# Fitting a minibinder to a suppressor of fused domain protein

How can a small protein cover exposed hydrophobic side chains while satisfying the charges and backbone groups around them? This site, on a suppressor of fused domain protein from Bacteroidota, mixes all three across helices, strands and loops.

Target sequence: MTKYIAEPDMVFHEIISELVHIDVHWIKPSANYPYHILVTSGMSDLAMHVPDEVENKESYERAELMVVLPADWKIGEEEFQDDNNYWPVYFLKRLARFPHEYKTWLGYGHTIPNGMEAEDIANTGFGCMLLLPPMLSFDEEFLELKTKDGNLINFYAMIPVYKEEMDYKLEEGTDALLDLFDEYGISELVDIDRPNVCKDR

Starting 78-residue binder: MKEELVKRLGDIIVKFVVEVNDKGNYSISKYISEDGGDEEAFILISADKLSDDPEKNAELALAIAKEQLDLFVEDYEE

Structure prediction before any mutation:
Amino acid sequence: MTKYIAEPDMVFHEIISELVHIDVHWIKPSANYPYHILVTSGMSDLAMHVPDEVENKESYERAELMVVLPADWKIGEEEFQDDNNYWPVYFLKRLARFPHEYKTWLGYGHTIPNGMEAEDIANTGFGCMLLLPPMLSFDEEFLELKTKDGNLINFYAMIPVYKEEMDYKLEEGTDALLDLFDEYGISELVDIDRPNVCKDR
Amino acid sequence: MKEELVKRLGDIIVKFVVEVNDKGNYSISKYISEDGGDEEAFILISADKLSDDPEKNAELALAIAKEQLDLFVEDYEE
Repeated sequence: MTKYIAEPDMVFHEIISELVHIDVHWIKPSANYPYHILVTSGMSDLAMHVPDEVENKESYERAELMVVLPADWKIGEEEFQDDNNYWPVYFLKRLARFPHEYKTWLGYGHTIPNGMEAEDIANTGFGCMLLLPPMLSFDEEFLELKTKDGNLINFYAMIPVYKEEMDYKLEEGTDALLDLFDEYGISELVDIDRPNVCKDR
Repeated sequence: MKEELVKRLGDIIVKFVVEVNDKGNYSISKYISEDGGDEEAFILISADKLSDDPEKNAELALAIAKEQLDLFVEDYEE
């Protein structure tokens, strides 16, 4: 224990510890679903700390996260040395550990900005992650996986959004933002060139 | 409603800012600073609402922030 006295930020770093082992699984594109799906495992190994005030809190205690990427997204060991390709994996892992490290929970409509200023993520203009139930169709096989352990496991799509879109959601509500996404044809499929539907709002 | 929960833990100050608007949407922001330093948003969780009653949501959001601060203090002191 005393062997780490020489590290000046040791106390602060010790607040943040890894309580779960997070893996990211790659479901490759297919003819019926021509997108990459990256999905976490391990996040649901511990119950999140859902506040007692949440009705039926036991139904929200376990989750995994996923992201849907276009078929031309660059995935692989070499490609992932570039943060412009790696950021979806980085954020999946960070957010999967987040509720356990900070004794909290993640759920429907939560937004987690990238730092205090919602800084641009890699080469994108996105500054925030929004969590929603998956909006694209999924087959019954995927749903069966989330119930295998006898516990309800919620799957949330991690959707990168702009700071202005997060601000709009905080003011008007998730349903209002989703109405704009529907109007502009925006889904959980990541598109770094999509319009910021709240830029002038 | 806007409330701040502030706790000093040695050389750091932890602040949770809870906001609830008239539609019942809430946010909880967590800030950490060192003595004499700038505040940094450590983690920010934003959500819509827990109920359709704005006054109840304000009480719930504040309870959530207080619970998280207590857990943070417990973890820091370990």

All structures and binding effects here are computed estimates, and none has been tested by experiment. Each candidate carries replacements in the binder and is compared with the template, the best design so far.

## Asn21→Asp and Glu40→Lys

Problem: What follows from placing Asp21 and Lys40 in the binder's second and fourth strands?

Solution: The calculation strongly disfavors the pair. Asn21 hydrogen-bonds to the backbone of target Glu171, while Glu40 has no lasting contact. The candidate cannot be placed reliably. Losing an amide donor and adding negative charge near a glutamate may contribute, but neither replacement is isolated.

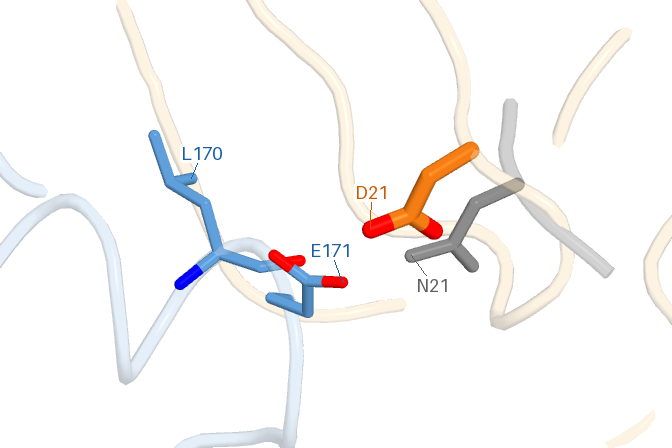
Asn21→Asp beside target Leu170 and Glu171, with the old side chain gray, the new one orange and target residues blue. In every panel, a dashed line is a polar contact in that particular model; the text counts only contacts that most of the models share.

## Tyr26→His

Problem: Does a smaller ring matter in the third strand?

Solution: It is predicted to be tolerated, with no real gain, so the template stays. Tyr26 only grazes target His110 and Leu170, and histidine grazes just Leu170. The ring probably contributes little.

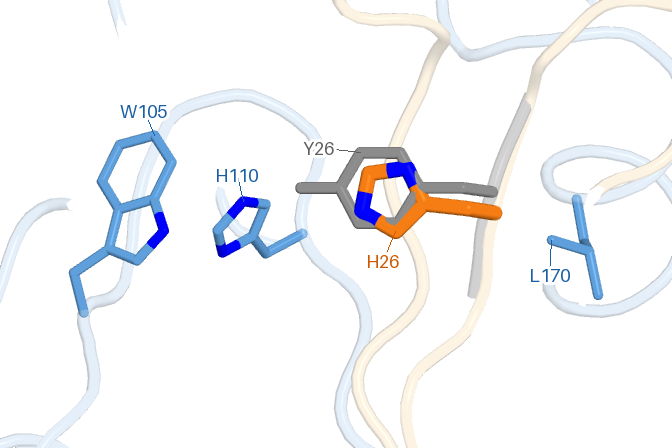
Tyr26→His with target Trp105, His110 and Leu170.

## Lys23→Arg and Leu71→Ile

Problem: How do these conservative loop and helix replacements fare?

Solution: They are disfavored by the calculation. Arg23 keeps lysine's salt bridge to target Glu172 and adds a hydrogen bond to the Glu171 backbone. Leu71 rests against target His49 and Lys103, whereas Ile71 reaches only Lys103. That loss may outweigh the added bond.

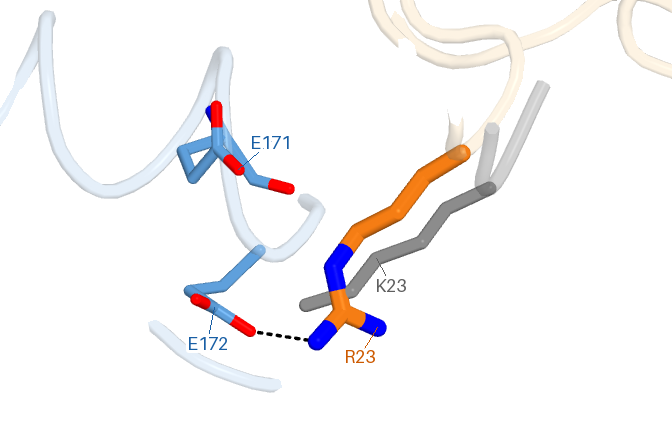
Lys23→Arg with target Glu171 and Glu172.

## Asn25→Glu and Leu60→Ser

Problem: What do an acid in the third strand and a serine in the helix do?

Solution: Together they are predicted to be severely damaging. In the template, Asn25 bonds to the backbone of target Glu171 and Leu60 lies against target Glu53. No dependable binding arrangement emerges for the candidate, so charge repulsion and lost packing are only possible causes.

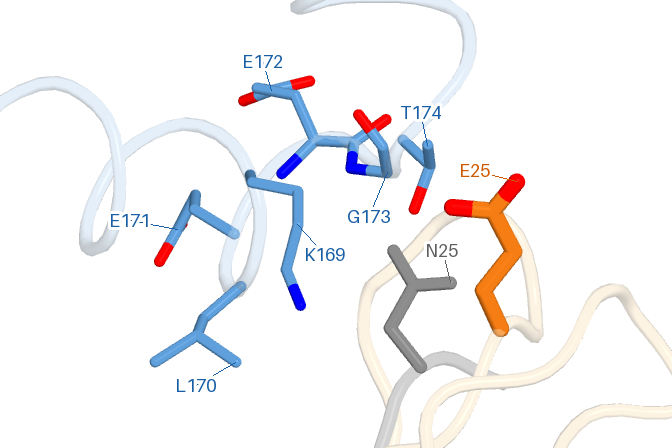
Asn25→Glu beside target Lys169 through Thr174.

## Asp48→Gln

Problem: Can a neutral amide stand in for this loop's acid?

Solution: The calculation disfavors it. Asp48 touches target Gly173 and hydrogen-bonds to both the backbone and side chain of Thr174. With glutamine, the binder's placement becomes uncertain, suggesting that a short carboxylate anchors the loop.

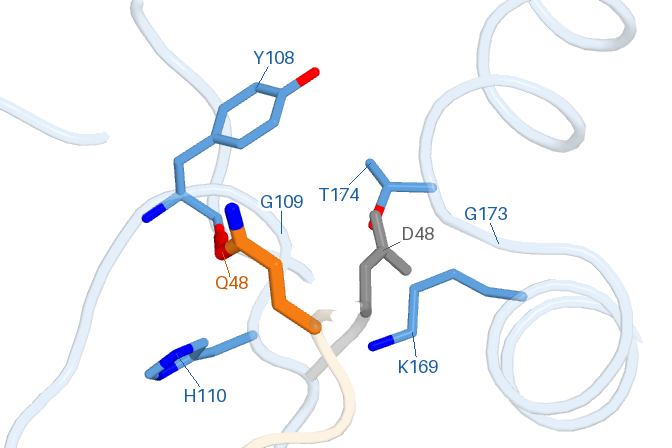
Asp48→Gln with target residues including Lys169, Gly173 and Thr174.

## Glu40→Ile and Leu44→Ile

Problem: How does the fourth strand take two more isoleucines?

Solution: The predicted effect is damaging. Position 40 still has no stable partner. Ile44 keeps leucine's contact with target Pro113 and adds Leu170, but binder Ala41 leaves target Met116. These contacts do not clearly explain the result.

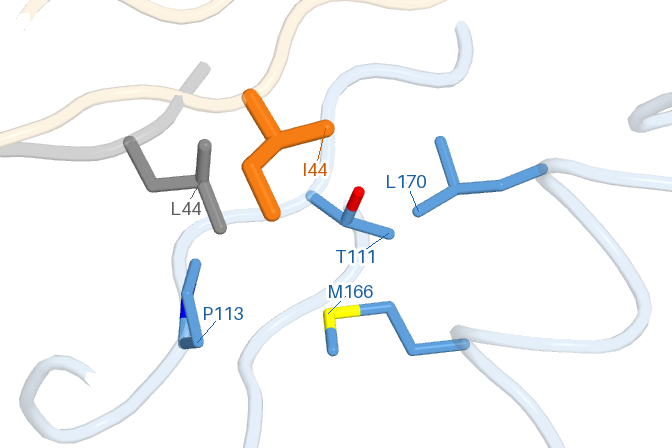
Leu44→Ile with target Thr111, Pro113, Met166 and Leu170.

## Glu39→Gln and Leu60→Glu

Problem: What if a loop loses an acid and the helix gains one?

Solution: This candidate is disfavored by the calculation. Gln39 loses glutamate's faint contact with target Met116. Glu60 lies against target Glu53 as leucine does, plausibly bringing like charges too close.

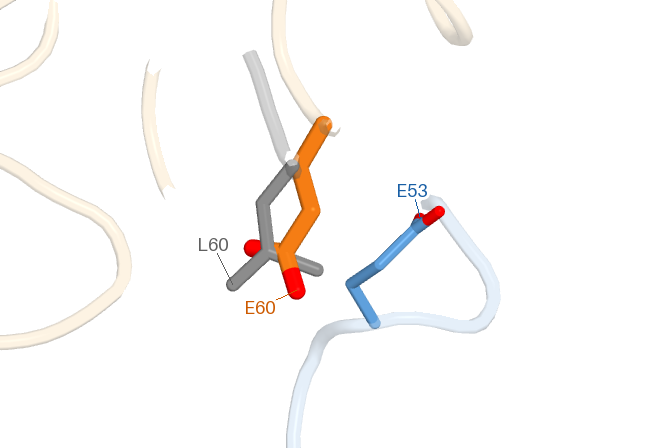
Leu60→Glu beside target Glu53.

## Ala47→Glu

Problem: How does glutamate fare near the end of the fourth strand?

Solution: It is predicted to be damaging. Ala47 sits against target His110, while glutamate finds no consistent partner. The binder shifts and loses the backbone hydrogen bond between its Ser46 and target Thr111. The larger side chain probably disturbs this strand pairing.

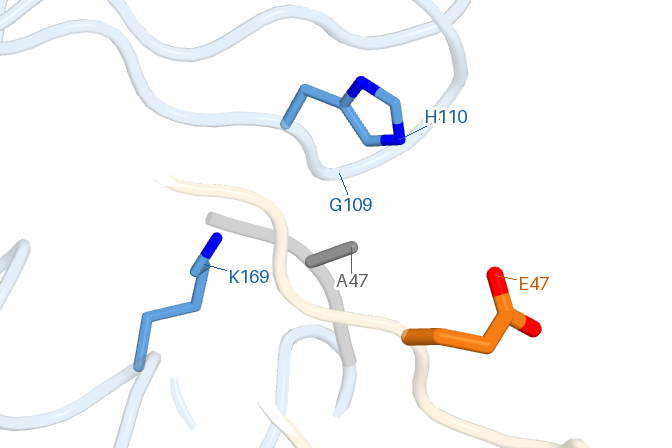
Ala47→Glu with target Gly109, His110 and Lys169.

## Asp75→Glu

Problem: What does lengthening this helix acid do?

Solution: The calculation disfavors the longer residue. Glu75 keeps the salt bridge to target Lys103 and adds packing there. However, binder Asn25 and Ser46 lose their bonds to the backbones of target Glu171 and Thr111. The extra reach may nudge the binder out of alignment.

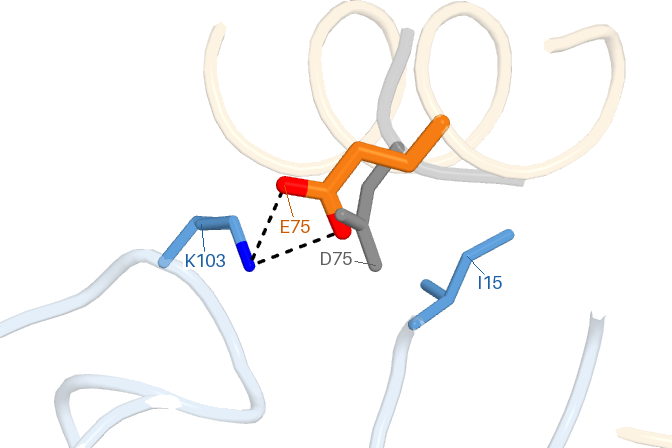
Asp75→Glu with target Ile15 and Lys103.

## Leu44→Lys

Problem: What happens when lysine takes this hydrophobic strand position?

Solution: It is predicted to be advantageous, and Lys44 enters the template. It retains leucine's contact with target Pro113 and also reaches Met116, although binder Ala47 loses packing with target His110. Lysine's long hydrocarbon stem can plausibly cover nonpolar surface while its charge stays in water.

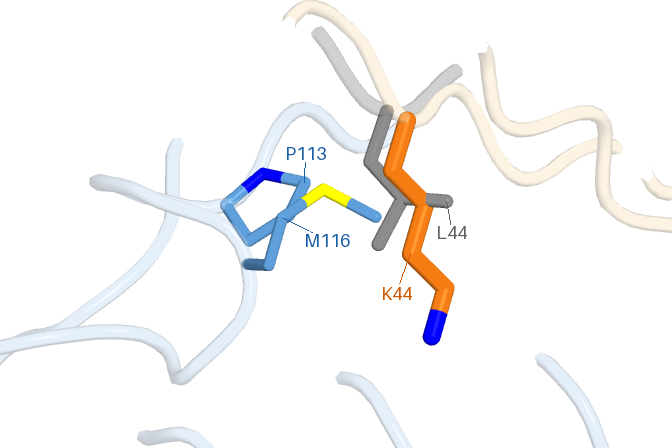
Leu44→Lys with target Pro113 and Met116.

## Gln68→Asn and Leu71→Gln

Problem: How do these two amides suit the helix?

Solution: The pair is disfavored by the calculation. Gln68 hydrogen-bonds to target Thr104, which the shorter asparagine only brushes. Gln71 keeps leucine's contacts with target His49 and Lys103, but is more polar. Either difference could be responsible.

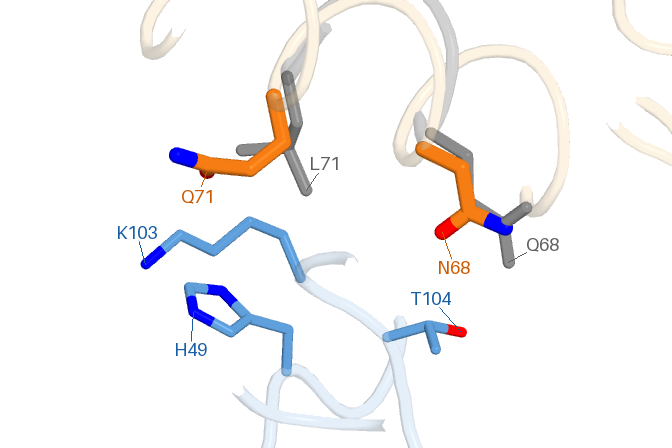
Gln68→Asn and Leu71→Gln with target His49, Lys103 and Thr104.

## Ser46→Gly and Ala47→Ile

Problem: What comes of shrinking one strand residue and enlarging its neighbor?

Solution: Prediction marks the combination as damaging. Gly46 preserves serine's backbone bonds to target Thr111 and Lys169. Ile47 presses against target Trp105 and His110, where alanine offers little contact, but binder Asn25 loses hold of target Leu170. Glycine's flexibility or isoleucine's bulk may offset the new packing.

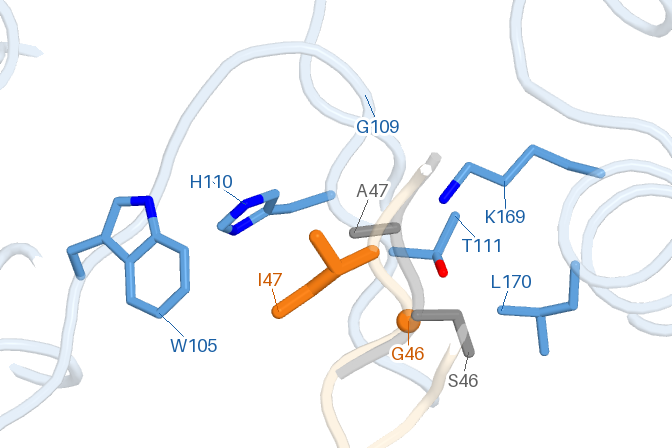
Ser46→Gly and Ala47→Ile with target residues including Trp105, His110 and Thr111.

## Asn21→Tyr and Ile43→Ala

Problem: What if the second strand gains a ring and the fourth loses bulk?

Solution: The calculation favors this pair, and both join the template. Tyr21 lies against target Leu170 and Glu171, replacing asparagine's hydrogen bonds to their backbone. Ala43 keeps isoleucine's contact with target Phe98 but loses Tyr102. Binder Asp48 also gains a salt bridge to target Lys169. Aromatic packing may help, though neither replacement can be credited alone.

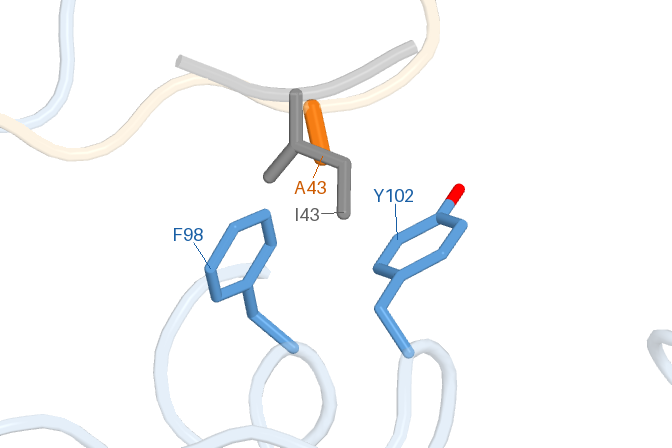
Ile43→Ala with target Phe98 and Tyr102.

## Ile45→Leu and Asp75→Ile

Problem: How do leucine in the fourth strand and isoleucine in the helix perform?

Solution: They are predicted to be damaging. Leu45 contacts target Phe98 and His110, as isoleucine does. Ile75 still touches target Lys103 but cannot form aspartate's salt bridge, a plausible cost that this pair does not isolate.

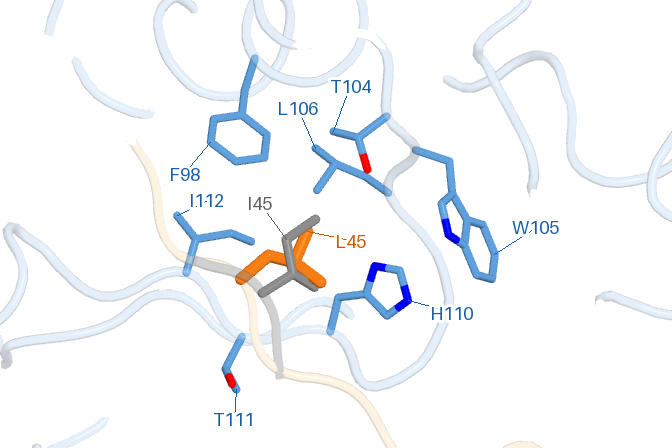
Ile45→Leu with target residues including Phe98 and His110.

## Lys30→Leu and Phe42→Met

Problem: What do these aliphatic replacements on neighboring strands do?

Solution: The pair is favored by the calculation, and both are carried forward. Leu30 settles against target Tyr102, which lysine only skims. Met42 keeps phenylalanine's packing there and adds a hydrogen bond from its own backbone. Binder Phe72 also meets Tyr102, and Gln68 trades its bond to target Thr104 for one to the Tyr102 backbone. Together, the replacements appear to enclose this tyrosine more fully.

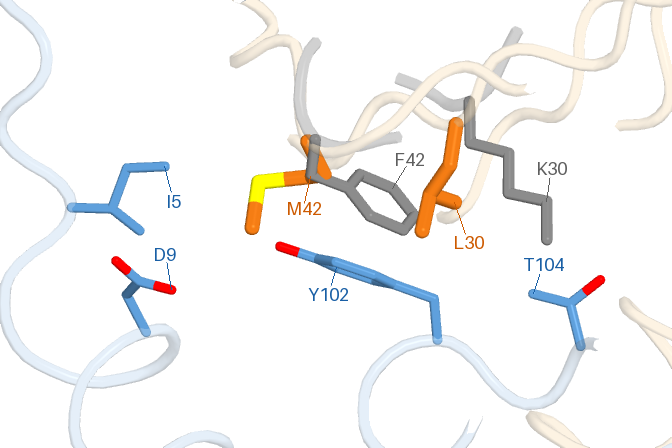
Lys30→Leu and Phe42→Met with target Ile5, Asp9, Tyr102 and Thr104.

## What the target asks of a binder

The best design combines Asn21→Tyr, Lys30→Leu, Phe42→Met, Ile43→Ala and Leu44→Lys. The calculation strongly favors it over the start and models its interface with confidence.

Final sequence: MKEELVKRLGDIIVKFVVEVYDKGNYSISLYISEDGGDEEAMAKISADKLSDDPEKNAELALAIAKEQLDLFVEDYEE

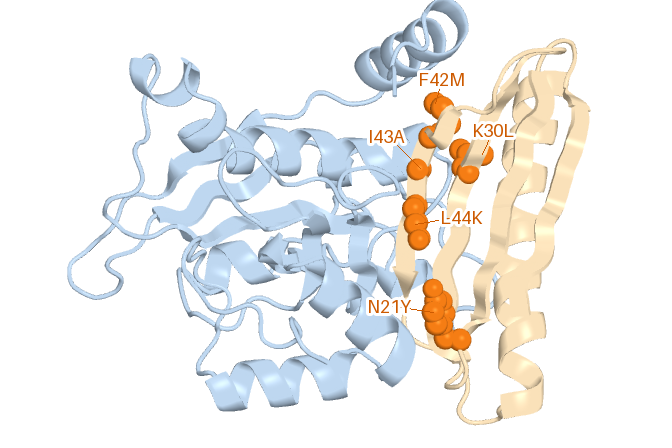
The final complex, with the target pale blue, the binder pale orange and side chains differing from the start as orange spheres.

The predictions favor nonpolar cover for target Phe98 and Tyr102, supplied by binder Leu30, Met42, Ala43, Ile45 and Phe72. They also favor a long side chain at binder position 44 spanning target Pro113 and Met116 and, in combination with Ala43, a ring at 21 against target Leu170.

Around this packing, the favored design pairs the backbone of its Ser46 with target Thr111 and keeps amides at 25 and 68 for hydrogen bonds. Its short acids, Asp48 and Asp75, meet target Lys169 and Lys103, while its Lys23 meets target Glu172.

The predictions argue against lengthening or neutralizing those acids and against enlarging binder Ala47. With less certainty, since these replacements come in pairs, they discourage acids at binder positions 21, 25 and 60, near target glutamates, and giving up Leu71.